# Fitting a nanobody to a phenylalanine ridge on ribosomal protein S5

The target is ribosomal protein S5 from Paracoccus, a component of the small ribosomal subunit; the chain used here may be one domain of it. The binder is a nanobody, a single antibody domain that usually grips its target with three loops, CDR1, CDR2 and CDR3.

Target sequence: MTGIPDFTISKLTVIDGQPNTRGNRLLASFNLNMPITAVTGCVLIEKAEGIVAAYGPTGKTPGGHKASANITDPVLARAVTRRAAVIYGAFTGREMSDE

Starting nanobody: EVQLVESGGGLVQPGGSLRLSCTASGMINFAHVLGWYRQAPGNQRELAATISDSGYTKYADSVKGRFTISRDKNTVYLQMNSLKPEDTAVYYCHLNIFKASGDDTDYWGQGTQVTVSS

Predicted complex (target, then binder):
């Protein structure tokens, strides 16, 4: 916890999707909770090279424009990825890598 | 402090059924996995079945199709059908909770004996 804000992950839902045309596979969705904000619809993605990364949700505004929430601090992004991977691994029995 | 209360073990003939239950005391507002591990004499403790807080189930290959795990709030049930002598073991309720980053905790029940014998 040193140097990053407290966060929890809740409602991690295993999806285990098929790879898309770029070879990326959706493993799970989850909620990211922090003292000042909560972000629903985060995703844990397995990239073509086998490395996992967590991302915020994507969607559309009522006018049809792209909308997203991004974890811009790279230290926090890595910590969220590692935590989501730990929880996903505990649910599924698979061990994941996040270089 | 979380306590796990198990029930439902016993002696049954091959082909019979038992239903185990386990209730976790207290409120669990975190991601978690709740379920059952088993240990036969002379063996290591092994996963039998688990269910996540979001409903994802996992079974050992040796019990698939015969055991069904389900949950209602903080109570998990293991329906064990078509029991075989090799299912004889102490069954331990297990809860793993994923709190703030790096703050994982796990709890074990006292165990309940399941014996499948003619």
């Amino acid at each position: 916890m040193t140097g990053i804000p407290d966060f929890t992950i809740s409602k991690l839902t295993v999806i285990d999707g098929q790879p898309n045309t770029r070879g990326n596979r959706l493993l799970a969705s989850f909620n990211l909770n922090m003292p000042i904000t909560a972000v629903t619809g985060c995703v844990l993605i397995e990239k073509a090279e086998g490395i996992v990364a967590a991302y915020g949700p994507t969607g559309k505004t009522p006018g049809g424009h792209k909308a997203s929430a991004n974890i811009t601090d790279p230290v926090l992004a890595r910590a969220v990825t590692r935590r989501a991977a730990v929880i996903y691994g505990a649910f599924t029995g698979r061990e994941m890598s996040d270089e | 402090e979380v306590q796990l209360v198990e029930s439902g073990g016993g002696l049954v003939q091959p082909g019979g059924s038992l239903r185990l239950s386990c209730t976790a005391s207290g409120m669990i507002n975190f991601a978690h996995v709740l379920g059952w591990y088993r240990q036969a004499p002379g063996n290591q403790r092994e996963l039998a079945a688990t269910i996540s807080d979001s409903g994802y189930t996992k079974y050992a290959d040796s019990v698939k199709g015969r055991f069904t795990i389900s949950r209602d709030k903080n109570t998990v049930y293991l329906q064990m059908n078509s029991l075989k002598p090799e299912d004889t073991a102490v069954y331990y309720c297990h809860l793993n909770i994923f709190k703030a980053s790096g703050d994982d905790t796990d709890y074990w029940g006292q165990g309940t004996q399941v014996t499948v014998s003619s």

Residues are counted straight along each chain, not by an antibody numbering scheme. Nothing here was measured in a lab: the structures are computed, and each mutation's effect was called from a structure prediction model's own judgement of the interface.

In the starting model, the nanobody sat against a target helix running through Arg83, Ile87, Ala90 and Phe91, with a neighboring strand (Thr8 to Ser10) and nearby loops at the edges. Target Phe91 was the hub, touched by binder Val33 from CDR1 and by Ser52 and Tyr56 from CDR2. Tyr56 also reached Val14 and Thr92, and Lys58 lay on Thr92. In CDR1, Phe30 met Thr8 and Ala31 met Ile87. CDR3 covered the other end of the helix: Phe98 lay over Arg83, Val86, Ile87 and Ala90, the backbone of Lys99 hydrogen-bonded to Arg83, and Asp104 formed a salt bridge with that same arginine.

## CDR2 across Phe91

The first mutant carried S54L, in CDR2. It was predicted to be strongly damaging, so the baseline stayed as it was. Ser54 had used its side chain to hydrogen-bond to the backbone of target Leu12, and the model could not place Leu54 with any confidence. Leucine cannot make that bond, which may have contributed, though one lost bond is a thin explanation for so large a fall.

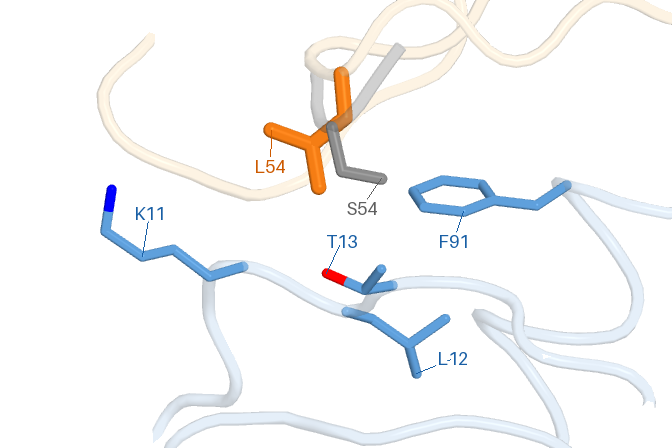
S54L in CDR2, old side chain gray and new one orange, with target residues Lys11, Leu12, Thr13 and Phe91 in blue. In every panel, a dashed line is a polar contact in that particular model; the text counts only contacts that most of the models share.

Next came Y56S, two residues along the same loop. Computed binding went down sharply, and Tyr56 was kept. The tyrosine had spanned target Val14, Phe91 and Thr92; the serine had no reliable placement. The likely reason is size: serine is too small to cover what the aromatic ring had covered.

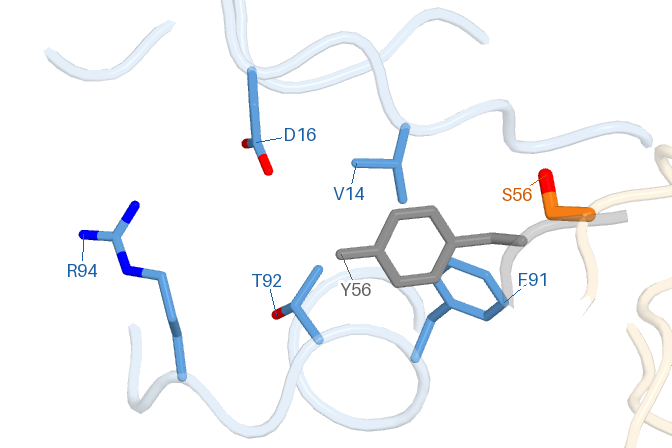
Y56S in CDR2, with target residues Val14, Asp16, Phe91, Thr92 and Arg94.

S52M was tried at the residue that touched Phe91 from the start of the loop. The modelled interface deteriorated badly, and the baseline was unchanged. Ser52 is small and sat directly on Phe91, whereas Met52 could not be positioned confidently. Methionine is greasy enough for a phenylalanine neighbor, so its extra bulk is the more plausible problem.

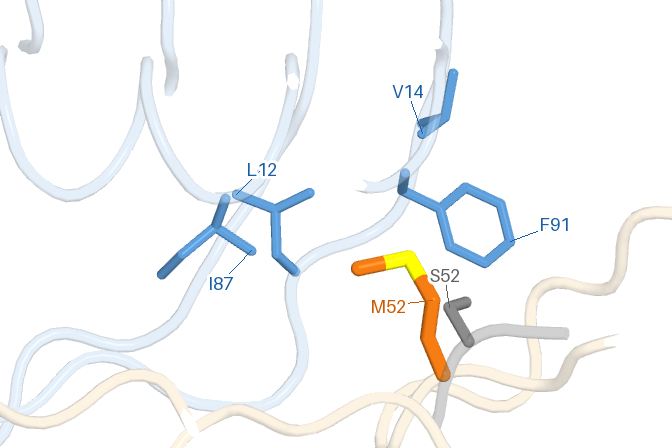
S52M in CDR2, with target residues Leu12, Val14, Ile87 and Phe91.

A four-part mutant combined S52D and D53W in CDR2 with A100Y and G102L in CDR3. Together they were computed to be highly unfavorable, and none was carried forward. Ser52 had contacted Phe91, while the other three residues only grazed the target: Asp53 near Lys11 and Phe91, Ala100 near Phe7, Thr8 and Arg83, and Gly102 near Arg83. No replacement was placed with confidence. A charge beside Phe91 and three much larger side chains are all possible causes, and this mutant cannot separate them.

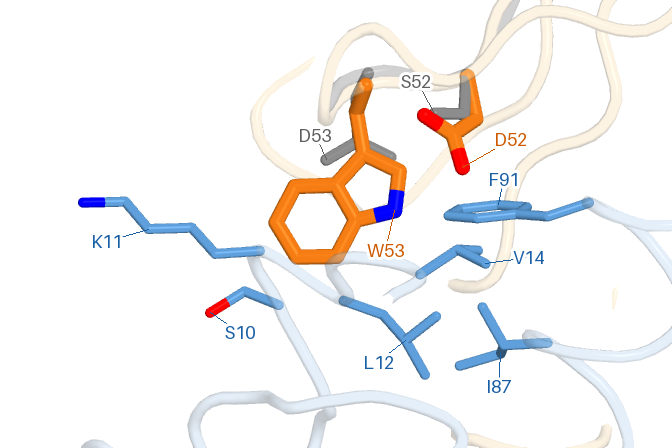
S52D and D53W laid onto the earlier design's pose, with target residues Ser10, Lys11, Leu12, Val14, Ile87 and Phe91.

## Phe98 over the helix

F98R changed the large aromatic residue of CDR3. It was predicted to be severely damaging, and Phe98 stayed. That ring had covered target Arg83, Val86, Ile87 and Ala90, and the arginine that replaced it had no dependable position. Arginine brings a positive charge to a mostly nonpolar patch that already contains a positive Arg83, so both repulsion and lost greasy contact may have counted against it.

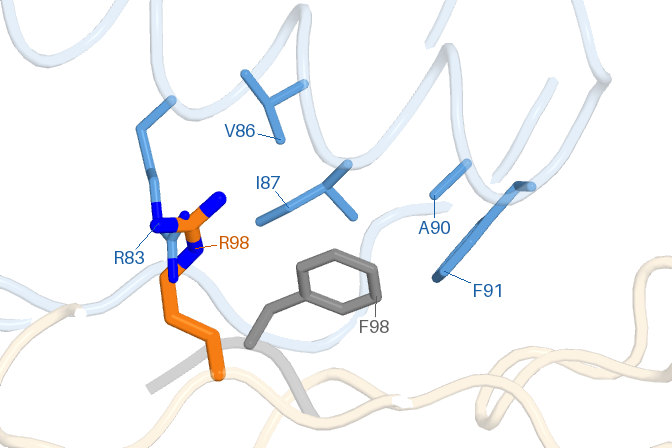
F98R laid onto the earlier design's pose, with target residues Arg83, Val86, Ile87, Ala90 and Phe91.

## Position 58 at the helix end

K58R swapped one positive side chain for another at the far edge of CDR2. The modelled interface improved, and Arg58 joined the baseline. Lys58 had touched only Thr92. Arg58 lay against Phe91, Thr92 and Gly93, and its side chain hydrogen-bonded to the backbone of Thr92. Arginine's broad, flat end group has more hydrogen-bonding capacity than lysine's single amine, which probably helped.

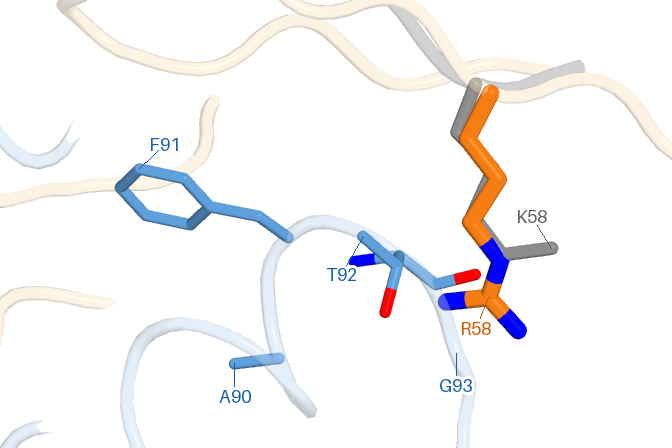
K58R in CDR2, with target residues Ala90, Phe91, Thr92 and Gly93.

## CDR1 meets the helix

V33L lengthened a nonpolar side chain in CDR1. It was predicted to be advantageous, and Leu33 was carried forward. Val33 had touched Phe91 alone; Leu33 reached both Phe91 and Ala90, and binder Phe98 also gained contact with Phe91. The slightly larger greasy side chain probably filled space against the helix that valine had left open.

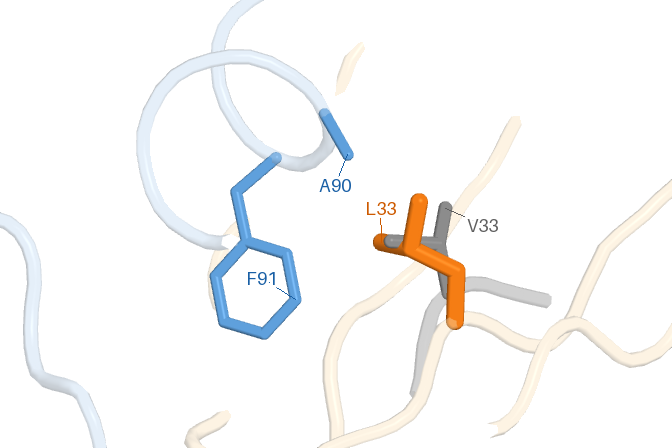
V33L in CDR1, with target residues Ala90 and Phe91.

## Mutations spread over all three loops

Another mutant joined N29G in CDR1, R58Y in CDR2, and K99Q and G102Y in CDR3. Computed binding dropped steeply, and the baseline held. Before the change, Arg58 hydrogen-bonded to the backbone of Phe91 and lay on Thr92 and Gly93, the backbone of Lys99 bonded to Arg83, and Asn29 and Gly102 merely brushed Ser10 and Arg83. None of the new residues was confidently placed. Tyrosine lacks arginine's charge and much of its hydrogen-bonding capacity, so R58Y may have contributed, but the four effects cannot be untangled.

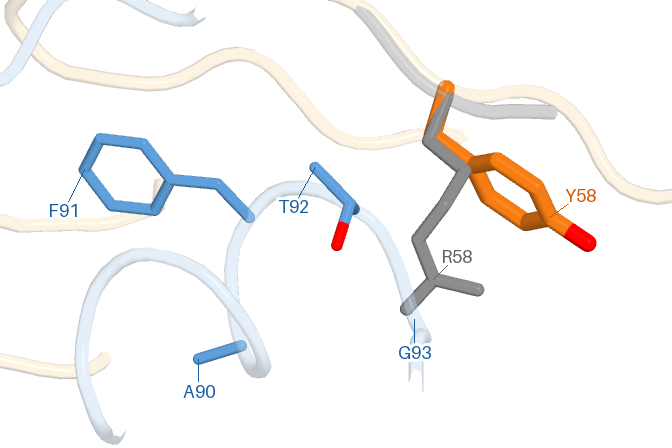
R58Y laid onto the earlier design's pose, with target residues Ala90, Phe91, Thr92 and Gly93.

The next group was A31V and L34M in CDR1, S54L in CDR2 and N96H in CDR3. Together they were computed to be favorable, and all four entered the baseline. Ala31 had touched Ile87; Val31 touched Ser10 and Phe91 instead. Leu54 gave up serine's hydrogen bond to Leu12 and lay on Lys11. Positions 34 and 96 had no steady target contact before or after. Elsewhere, Arg58 gained a hydrogen bond to the backbone of Ala90, while Phe98 lost its contact with Phe91. S54L had failed alone in the starting design, so its effect appears to depend on its surroundings. The extra nonpolar surface at 31 and 54 may have helped, but no single mutation can claim the gain.

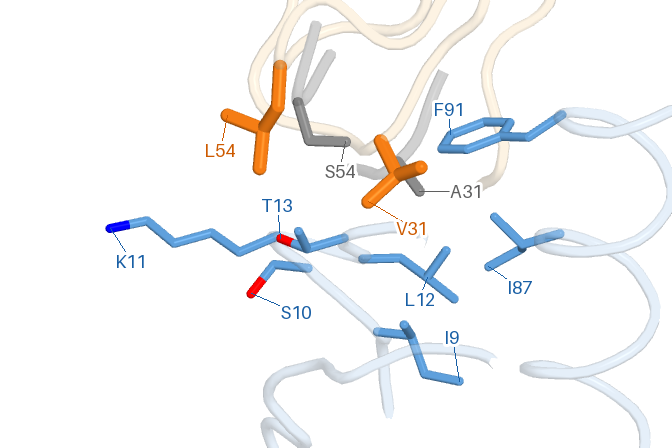
A31V and S54L, with target residues Ile9, Ser10, Lys11, Leu12, Thr13, Ile87 and Phe91.

## CDR1 and CDR2 changed together

V31L and L33V in CDR1 were then combined with L54S and Y56S in CDR2. The group was predicted to be very damaging, so the baseline was retained. Leu31 actually touched more of the target, meeting Ile9, Ser10, Ile87 and Phe91. Against that, Val33 lost Ala90, Ser54 no longer lay on Lys11, and Ser56 kept Phe91 but lost Val14 and Thr92. Arg58, though not mutated, lost its hydrogen bonds to the backbone of Ala90 and Phe91. Three of the four side chains had shrunk, and that lost coverage probably outweighed the gain at 31.

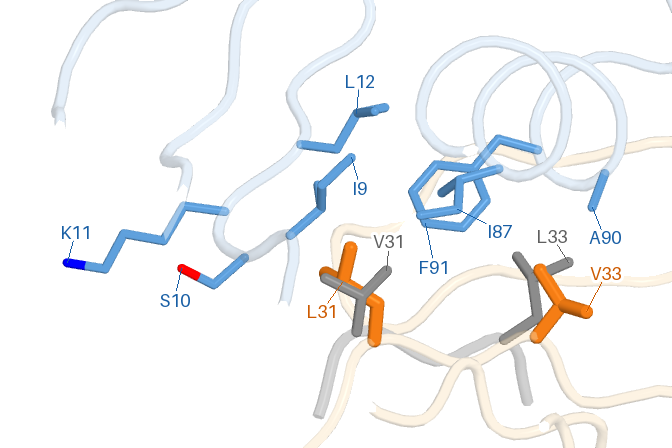
V31L and L33V in CDR1, with target residues Ile9, Ser10, Lys11, Leu12, Ile87, Ala90 and Phe91.

D53V replaced a charged CDR2 residue with a nonpolar one. The modelled interface deteriorated greatly, and Asp53 remained. This is a puzzling result, because Asp53 had only grazed Phe91. The model lost confidence in where Val53 sat, but the contacts do not explain why so much depended on this position.

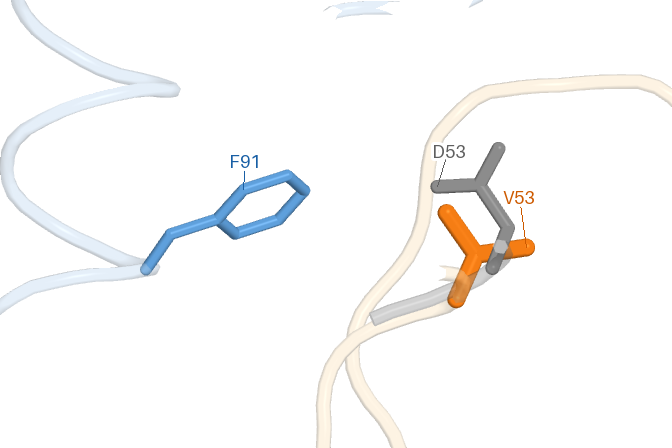
D53V in CDR2, with target residue Phe91.

## New reach from CDR3

One mutant paired L33M in CDR1 with Y56N and R58M in CDR2 and S101R in CDR3. It was computed to be markedly unfavorable, and nothing was kept. Arg101 looked productive: it formed a salt bridge with Asp6 and hydrogen-bonded to the backbone of Ile4 and Pro5, where Ser101 had only skimmed Asp6 and Phe7. Met33 still touched Ala90 and Phe91. But Asn56 kept only Val14, and Met58 kept only Gly93, with both of arginine's hydrogen bonds gone. The new polar contacts at the edge probably could not repay those central losses, although the shares remain unknown.

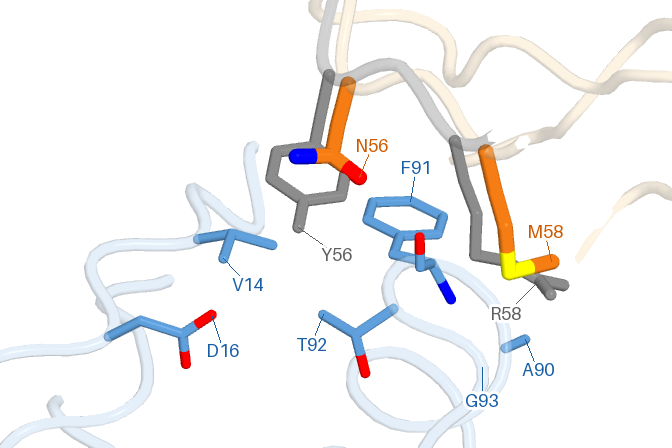
Y56N and R58M in CDR2, with target residues Val14, Asp16, Ala90, Phe91, Thr92 and Gly93.

A100V made a small CDR3 residue slightly larger. It was predicted to be tolerated, with little change either way, so Ala100 stayed in the baseline. Ala100 had come close to Phe7 and Thr8 without settling on them; Val100 made fuller contact with Asp6 and Thr8, and the side chain of Ser101 gained a hydrogen bond to the backbone of Phe7. These additions lay at the edge of the interface, which may be why they changed so little.

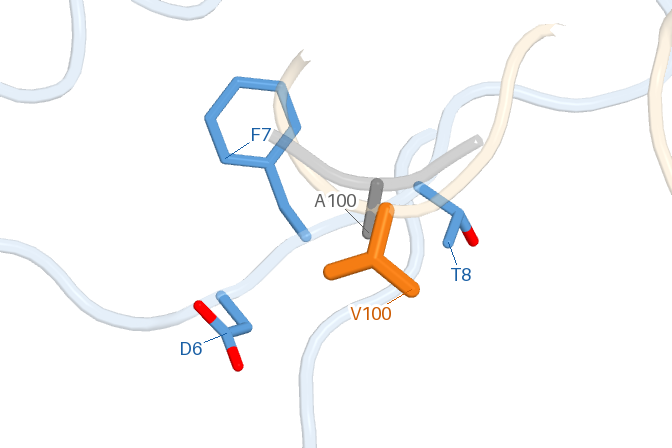
A100V in CDR3, with target residues Asp6, Phe7 and Thr8.

V31D in CDR1 and D53N in CDR2 were tested alongside S101D and G102P in CDR3. Computed binding went down by a wide margin, and the baseline did not move. Val31 had lain on Ser10 and Phe91, while the other three residues made only passing contact with the target. All four replacements lacked a trustworthy position. Putting a charge at 31, next to Phe91, is an obvious suspect, but the group does not isolate it.

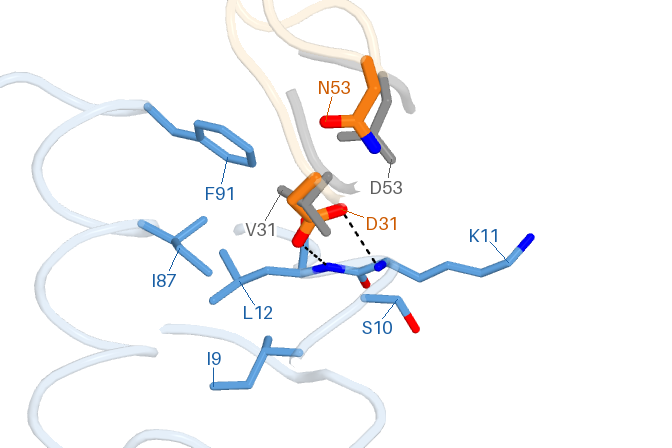
V31D and D53N, with target residues Ile9, Ser10, Lys11, Leu12, Ile87 and Phe91.

G102E placed a negative charge in CDR3 near target Arg83. The prediction was essentially neutral, and Gly102 was kept. Opposite charges might have been expected to pair, yet Glu102 came no closer to a firm contact than glycine had. The backbone of Ala100 gained a hydrogen bond to Arg83, and Ser101 settled against Phe7. Arg83 was already engaged by Asp104, so another acid nearby may have had little to add.

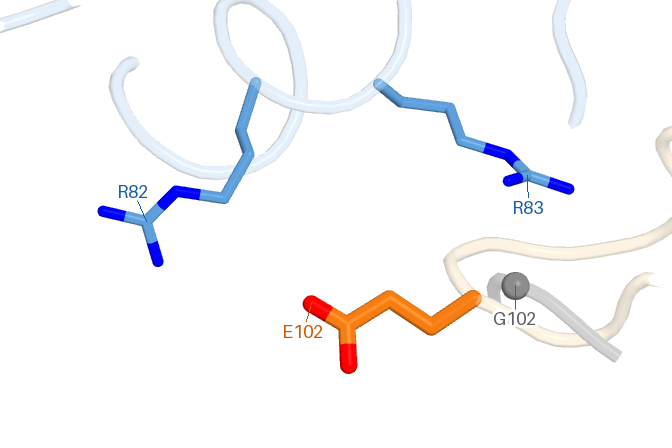
G102E in CDR3, with target residues Arg82 and Arg83.

## Back to the Phe98 patch

F98I kept position 98 nonpolar but removed the ring. It was predicted to be profoundly damaging, and Phe98 stayed once more. Phe98 had been covering Arg83, Ile87 and Ala90, and the model found no secure place for Ile98. Greasiness alone was evidently not enough for the model; the breadth of an aromatic ring seems to matter here.

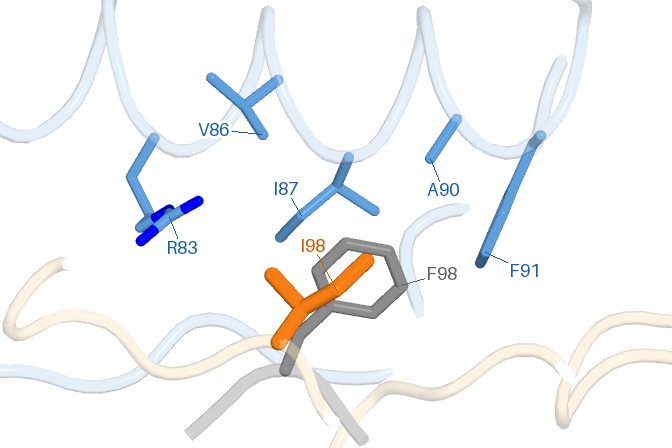
F98I in CDR3, with target residues Arg83, Val86, Ile87, Ala90 and Phe91.

D53G and L54G in CDR2 were joined by F98Y and A100V in CDR3. The modelled interface became worse, though less drastically than with F98I, and the baseline was left intact. Gly53 and Gly54 had no steady contact, so Leu54's hold on Lys11 disappeared. Tyr98 kept Arg83 and Ile87 but lost Ala90. Val100 touched Asp6, and Ser101 gained contact with Phe7. A100V had been tolerated alone, so the cause more likely lies among the other three; glycine's missing side chains are one candidate.

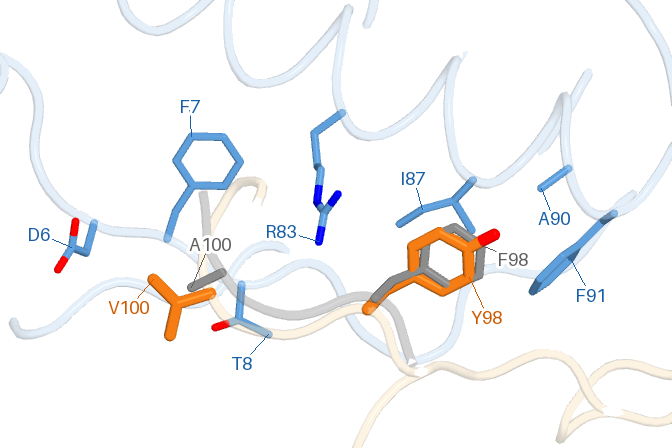
F98Y and A100V in CDR3, with target residues Asp6, Phe7, Arg83, Ile87, Ala90 and Phe91.

## The assembled interface

The best design was therefore the baseline built from K58R, V33L and the group A31V, L34M, S54L and N96H. Its interface was modelled with confidence and predicted to be far better than the starting one.

Final nanobody: EVQLVESGGGLVQPGGSLRLSCTASGMINFVHLMGWYRQAPGNQRELAATISDLGYTRYADSVKGRFTISRDKNTVYLQMNSLKPEDTAVYYCHLHIFKASGDDTDYWGQGTQVTVSS

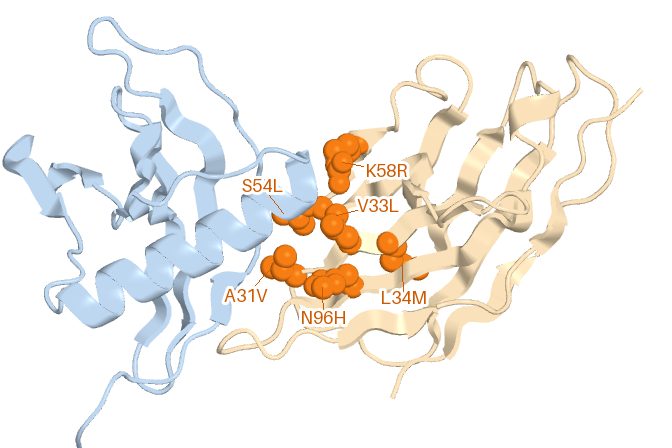
The whole final complex, with the target pale blue, the binder pale orange, and the side chains that differ from the start shown as orange spheres.

## What this target wants from a binder

The predictions favor a binder that closes around Phe91 and the helix leading up to it. Position 98 needs a large aromatic residue over Arg83, Ile87 and Ala90: phenylalanine was best, while arginine and isoleucine each failed alone. Tyrosine kept part of the contact, but was tested only in a group that did worse.

Position 56 favors tyrosine, which bridges Val14, Phe91 and Thr92. Serine failed there alone, and both serine and asparagine appeared in failing groups. Position 58 favors arginine, whose side chain can both lie along the helix end and hydrogen-bond to its backbone. It beat lysine directly; tyrosine and methionine were seen only in groups that fell.

In CDR1, leucine at 33 outdid valine, matching the nonpolar surface of Ala90 and Phe91. Valine at 31 arrived with a successful group, so its own value is unproven, and the evidence against aspartate there is equally indirect.

Position 52 favors a small residue, since methionine failed alone. Asp53 is best left in place, even though its contacts do not show why. Position 54 calls for caution: leucine hurt the starting design but belonged to the group that improved a later one, so it is best judged in context.

On the CDR3 side, the backbone of Lys99 and the acid of Asp104 both engage Arg83, a pairing worth preserving although neither was tested alone. Positions 100 and 102 tolerated valine and glutamate respectively, but neither brought a clear gain. Overall, the predictions favor protecting the contacts around Phe91 and the helix before reaching for new ones at the edge.